Q: How does a small protein grip a site where exposed aromatic rings sit among histidines and charged side chains? It has to cover greasy surfaces while giving polar groups partners to replace the water they lose. The target is a bacterial DinB-like domain-containing protein.

Target sequence: MPDDRALREQLIQLVRGGHAHATFDQAIRDFPPGRMGVRPPGAEHSAWELLEHMRLAQNDILRFSQSADWVSPEFPGGYWPKAPAPKKPGDWSDSVRAFHQDLAEFEALVRDPAQDLYRKFPWGDGQTLLREALLIADHNSYHLGQLVLVRRLLGSWPE

Starting minibinder: GESPAERLERRKALSRSLLEPGDAQSFIRVLEEGAARGLSDDEIAERLGPAMARFPGAPRQRLTPEQRREQARRFLDQ

Predicted starting complex, target first:
Amino acid sequence: MPDDRALREQLIQLVRGGHAHATFDQAIRDFPPGRMGVRPPGAEHSAWELLEHMRLAQNDILRFSQSADWVSPEFPGGYWPKAPAPKKPGDWSDSVRAFHQDLAEFEALVRDPAQDLYRKFPWGDGQTLLREALLIADHNSYHLGQLVLVRRLLGSWPE
Amino acid sequence: GESPAERLERRKALSRSLLEPGDAQSFIRVLEEGAARGLSDDEIAERLGPAMARFPGAPRQRLTPEQRREQARRFLDQ
């Protein structure tokens, strides 16, 4: 039987990022609270909106991969927060923590050799765990690029 | 209140805000065509349903054509 250990490790490294662009942690570290809800000119989203969008999409991918009983959020509005800014002081850190917790759960799923990377989920529409891992990486990388740009346009990117 | 032109612009703005850029372009094309043809909201939702099925960000569970139209109708009514 082929040993998928190297592939699984590469998928995990890819979803963590940092090989070609800023990581999630770099993008959100010490983000100034007064700027979290600001959409600079030309941007459709604030940093808060991008953080929550990444968290919600990643959570959906994770829970779908774990259970036939998962019901996805209403598309598209359910994948975005209701407001451009956090409502309470702890909301940002709670979102960051939840993002990390879900990512760690997803990594564990990919690392588990009992999980078949190539089998189509019976409850899906052709998705495999491999496809979901690549999608998390693809989607997070795209929105991290936006988040870094938003942060730089606001003068808030740390030197 | 809201004129047909104002409704179109609001829905286009909503599409840009809630959809990945490629998906937004597809939705906006359907919205603009619908407005130009004078289609009802139900007719526009019927056209959006299949477009939503082709989006890479679409919901993961299989939806029937009717469920996709209902989803599109809820989007239009936001």

A: Structures and binding changes alike are computed by a model that assesses predicted interfaces; nothing is measured. Initially, binder L18 and L19 rest on target P76, binder E20 hydrogen-bonds to target H53, H139 and H143, and a second binder loop lies against target F75. Each mutant is compared with the parent, the best binder so far, which stays unless a mutant replaces it.

Q: What comes of D to E at position 23 with P to S at position 59?

A: This mutant is predicted to bind more tightly and becomes the parent. Position 23 only grazes target F75, before and after. Loop position 59 leaves that ring and takes over binder R60's backbone hydrogen bond to target Q127. Binder P56 and A58 gain packing, while Q61 loses a hydrogen bond. Removing proline may let the loop resettle, but neither mutation is tested alone.

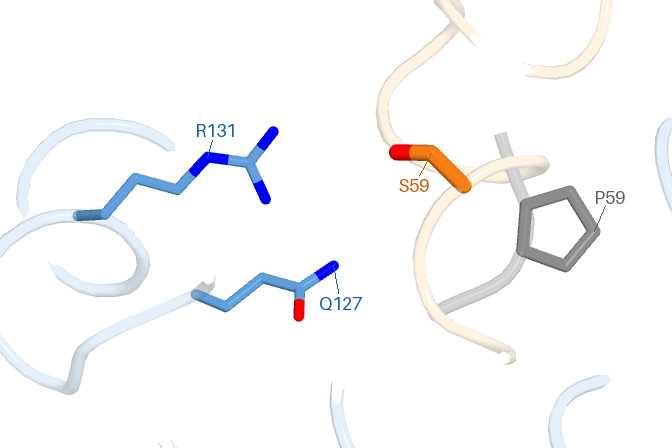
P to S at position 59 near target Q127 and R131, with the old binder overlaid on the new pose: old side chain gray, new orange, target residues blue. Each close-up shows one of several predicted models, with close polar atoms joined by dashes; some don't hold up in repeat predictions, and the text doesn't count them.

Q: And L to V at position 18, in the first helix?

A: Predicted binding is about the same. Valine loses target G77 but keeps P76, W80 and the backbone hydrogen bond to W80, which apparently suffices.

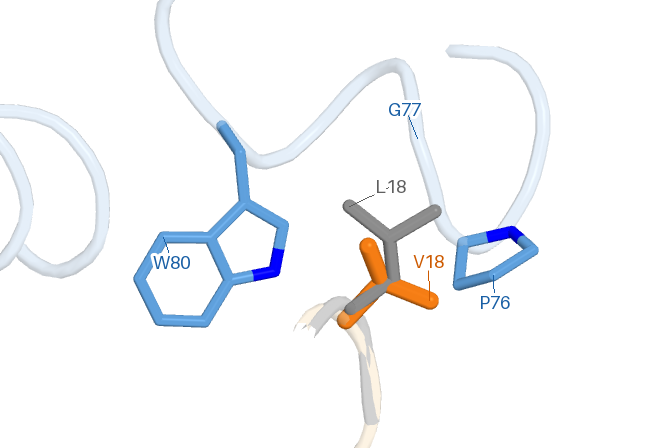
L to V at position 18, beside target P76, G77 and W80.

Q: What about F to A at loop position 55?

A: The prediction hardly moves. Alanine still touches target F75, and binder G57 gains a backbone hydrogen bond to target Y79, so the ring seems dispensable.

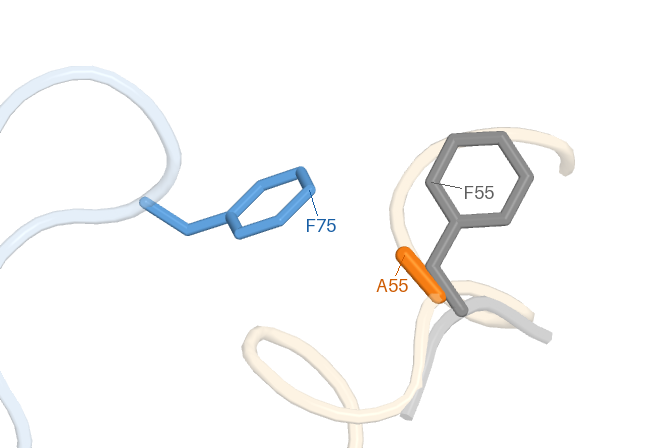
F to A at position 55, beside target F75.

Q: Suppose E to W at position 23, R to I at position 60 and R to E at position 74 come together?

A: The mutant is predicted to bind far more weakly, with no reliable pose. In the parent, binder R60 forms salt bridges with target D60 and E132, and binder R74 with target E74. Removing those positive charges plausibly hurts, though the tryptophan could also contribute.

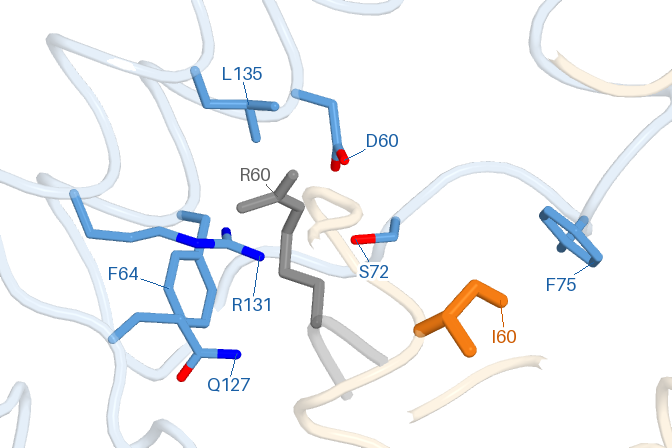
R to I at position 60, with target D60, F64, Q127 and R131.

Q: What does R to Y at position 60 do alone?

A: It is predicted to bind more weakly. Arginine pairs with the target's acids and packs on its I61 and F64, whereas tyrosine finds no lasting contact. Binder R62 picks up target D60 and F64, but packing is lost elsewhere. A long, positive side chain appears to suit this loop position, despite target R131 nearby.

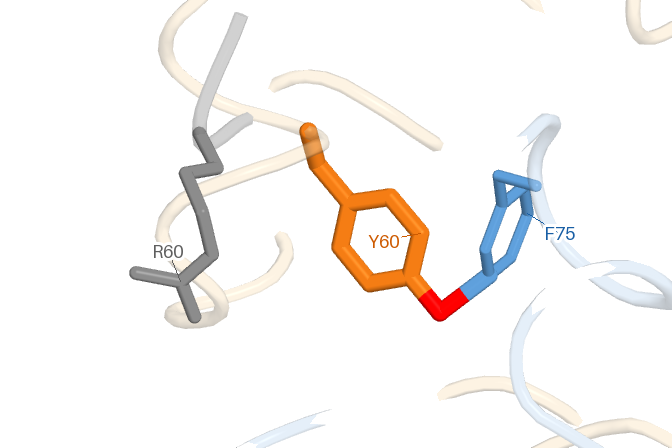
R to Y at position 60 near target F75, with the old binder overlaid on the new pose.

Q: How about E to Y at position 20, R to Q at position 60 and Q to R at position 71?

A: Far weaker binding is predicted, and the pose is uncertain. The mutations remove both the carboxylate that meets the target's histidines and the charge at position 60, while binder Q71 only skims the target. Their separate costs are unknown.

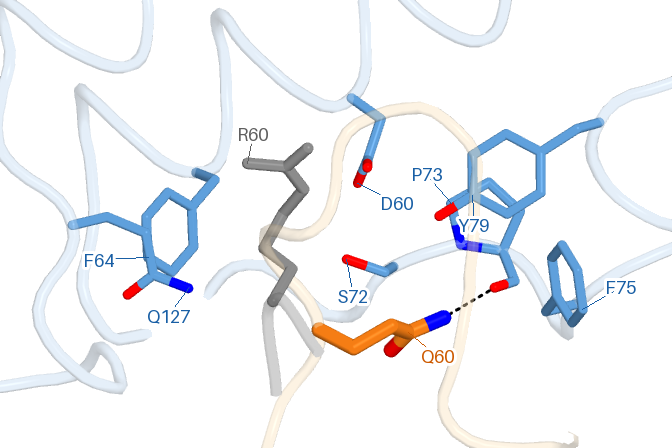
R to Q at position 60, with target D60, F64, Y79 and Q127.

Q: And L to F at position 19, F to Y at position 55 and A to V at position 58?

A: Together they are predicted to bind more weakly. Binder F19 keeps target F75 and P76, but positions 55 and 58 both lose their hold on F75. The larger side chains may fit poorly in combination.

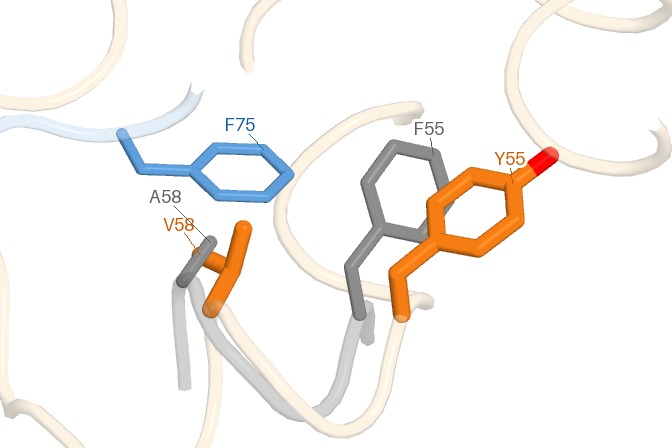
A to V at position 58 and F to Y at position 55, near target F75.

Q: What follows from S to E at position 59 with Q to H at position 61?

A: The model expects this pair to bind more weakly. Glutamate trades the backbone hydrogen bond to target Q127 for a salt bridge with target R131, and histidine settles against target S72. Binder L18 loses target G77. An added salt bridge need not help, perhaps because its charges must shed water.

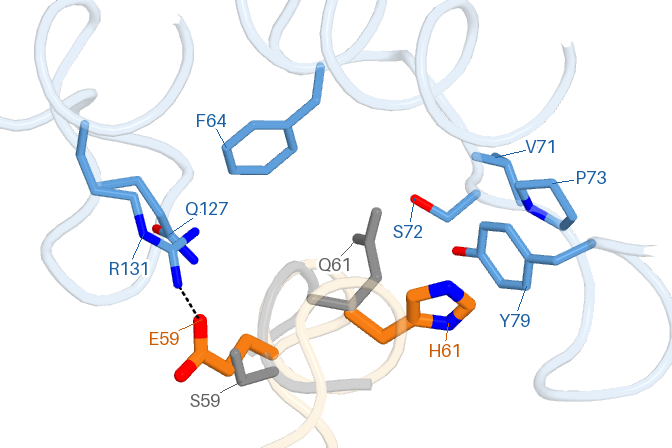
Q to H at position 61 and S to E at position 59, with target S72, Q127 and R131.

Q: What about L to M at loop position 19?

A: Tighter binding is predicted, and this becomes the parent. Both residues pack on target F75 and P76, but flexible, unbranched methionine may fit them better. Elsewhere, binder E23, G57 and Q71 gain contacts, while L18 loses one.

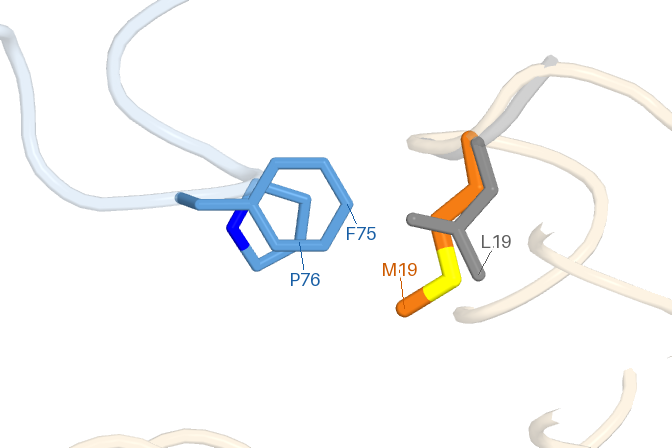
L to M at position 19, beside target F75 and P76.

Q: And G to F at loop position 57?

A: It is predicted to bind more tightly and is carried forward. Glycine offers only a backbone hydrogen bond to target Y79. Phenylalanine instead packs against target A57, I61, Y79, L135 and H139, probably filling a largely hydrophobic hollow that glycine leaves empty.

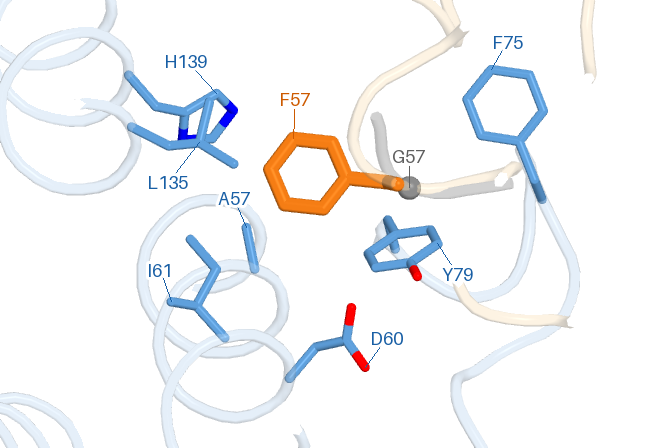
G to F at position 57, among target A57, I61, Y79, L135 and H139.

Q: How does S to A at position 17 fare with F to L at position 57?

A: Predicted binding stays level. Position 17 keeps its backbone hydrogen bond to target H45. Leucine loses target L135 and H139 but still covers A57, I61 and Y79, which may be enough.

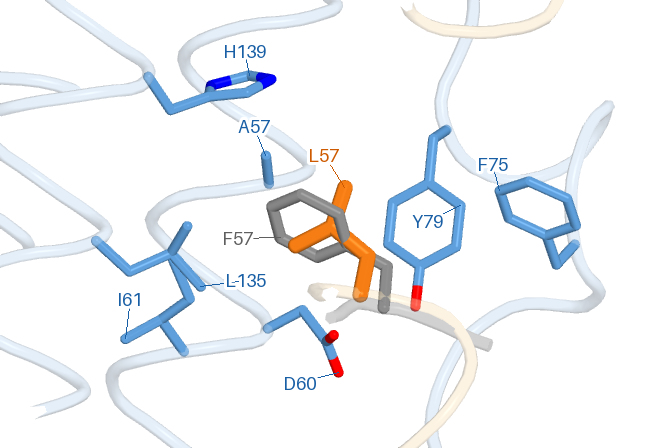
F to L at position 57, with target A57, I61, Y79, L135 and H139.

Q: What of P to D at position 21, A to F at position 58 and L to R at position 63?

A: This combination is predicted to bind more tightly and becomes the parent. In the second helix, aspartate keeps proline's packing on target Y142 and adds hydrogen bonds to Y142 and Q146. Binder F58 offers target F75 a ring in place of a methyl group, while position 63 has no stable contact either way. Binder R16 also gains a salt bridge with target E44. No single mutation can take the credit.

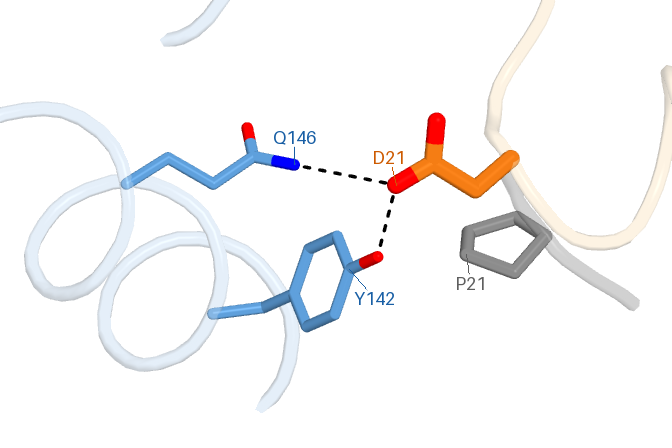
P to D at position 21, beside target Y142 and Q146.

Q: And S to A at position 17 by itself?

A: No real change is predicted. The hydrogen bond to target H45 comes from the backbone, so it survives losing the hydroxyl.

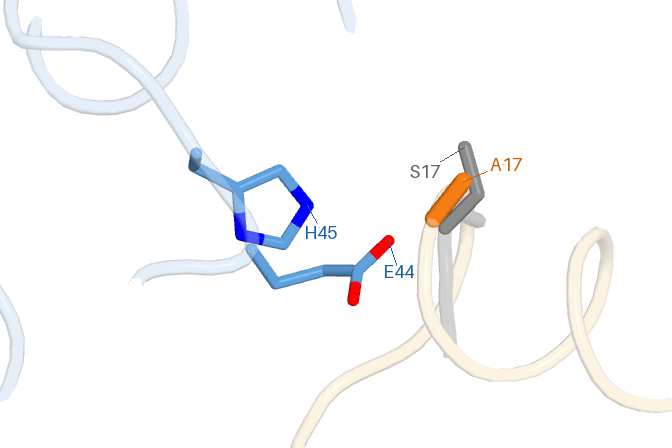
S to A at position 17, near target E44 and H45.

Q: What about E to N at position 32, in the second helix?

A: The mutant is predicted to bind far more weakly, without a trustworthy pose. Binder E32 has no lasting target contact, so the interface does not explain this. Asparagine favors helices less and might disturb the fold.

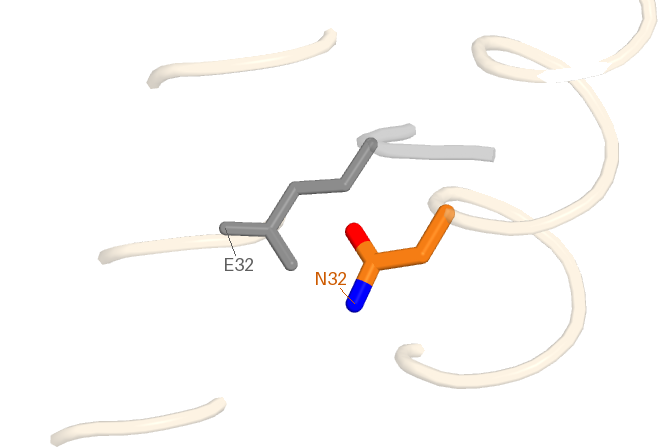
E to N at position 32, with no target residue close enough to draw.

Q: And R to K at loop position 62?

A: The two are predicted to bind about equally. Lysine loses the salt bridge with target D125 but packs on G124 and D125, suggesting that bridge is optional.

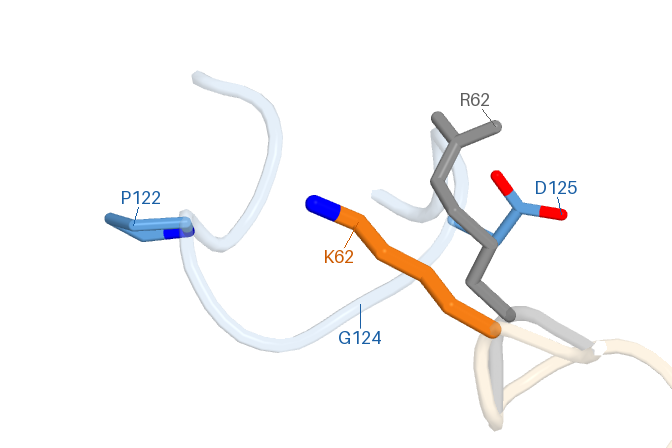
R to K at position 62, near target P122, G124 and D125.

Q: What happens with P to Y at position 56, F to Y at position 58 and F to A at position 75?

A: Predicted binding is far weaker, and no dependable pose emerges. In the parent, binder P56 contacts target R131 and L135, binder F58 covers target F75, and the binder's own F75 rests on target P76. Changing them together may disrupt both loop shape and nonpolar packing.

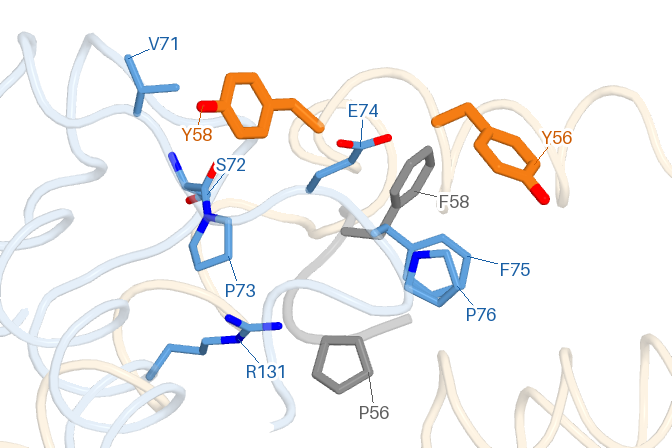
F to Y at position 58 and P to Y at position 56, overlaid on the parent's pose near target F75, P76 and R131.

Q: How about L to E at position 18?

A: The predicted strength holds steady. Glutamate keeps the packing on target P76 and G77 and the backbone hydrogen bond to W80. As with valine, the backbone seems to matter more than the side chain.

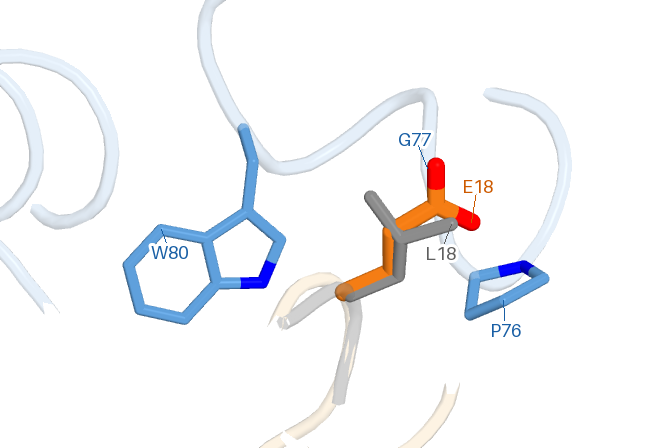
L to E at position 18, beside target P76, G77 and W80.

Q: And F to M at position 57?

A: It is predicted to bind about as well. Methionine reaches the same target residues as phenylalanine. Together with the leucine result, this suggests the hollow needs hydrophobic bulk rather than an aromatic ring specifically.

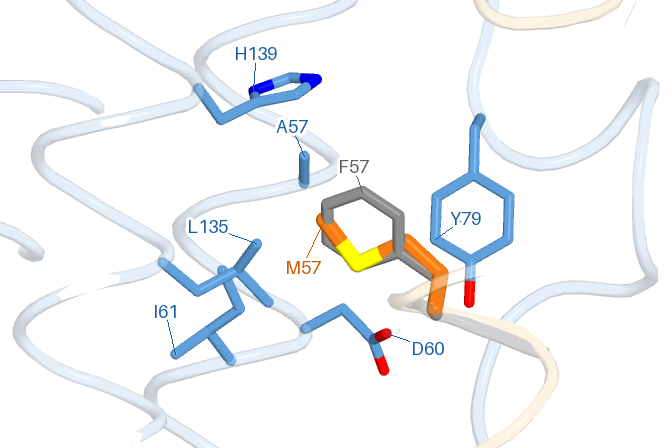
F to M at position 57, among target A57, I61, Y79, L135 and H139.

Q: What about R to Y at position 16, in the first helix?

A: Predicted binding is essentially unchanged. Tyrosine still packs on target E44 without the salt bridge, so that charge pair seems to add little.

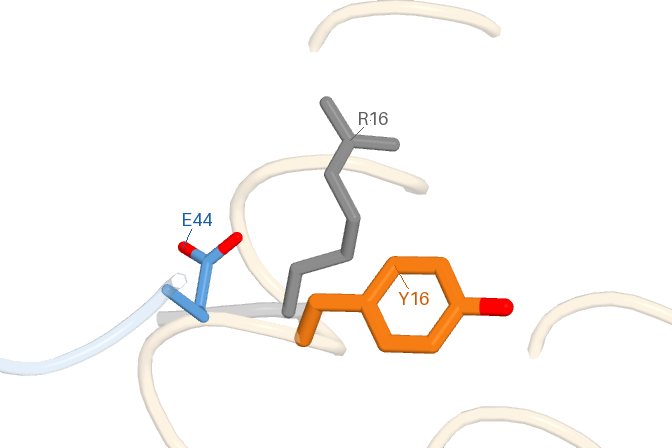
R to Y at position 16, beside target E44.

Q: Which design comes out best?

A: The parent carrying M19, D21, E23, F57, F58, S59 and R63. It is predicted to bind far more tightly than the start, with a confidently modelled interface.

Its sequence: GESPAERLERRKALSRSLMEDGEAQSFIRVLEEGAARGLSDDEIAERLGPAMARFPFFSRQRRTPEQRREQARRFLDQ

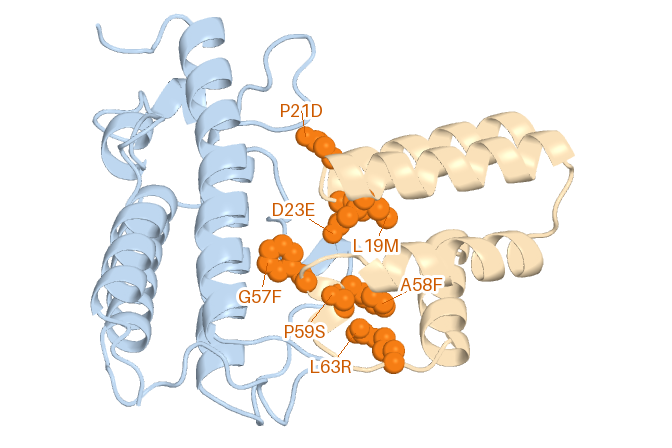
The whole final complex, target pale blue and binder pale orange, with side chains that differ from the start as orange spheres.

Q: So what does this target want from a binder?

A: The predictions favor a sizeable hydrophobic side chain at binder position 57, methionine at 19 against target F75 and P76, and arginine at 60 facing target D60 and E132. The best design also places E20 at the target's histidines, D21 at target Y142 and Q146, and F58 on target F75, though none is tested alone. Binder positions 16, 17, 18, 55 and 62 tolerate the substitutions tried. The predictions argue against removing the charge at 60, putting asparagine at 32, or replacing several of the binder's contacts around target F75 and P76 at once.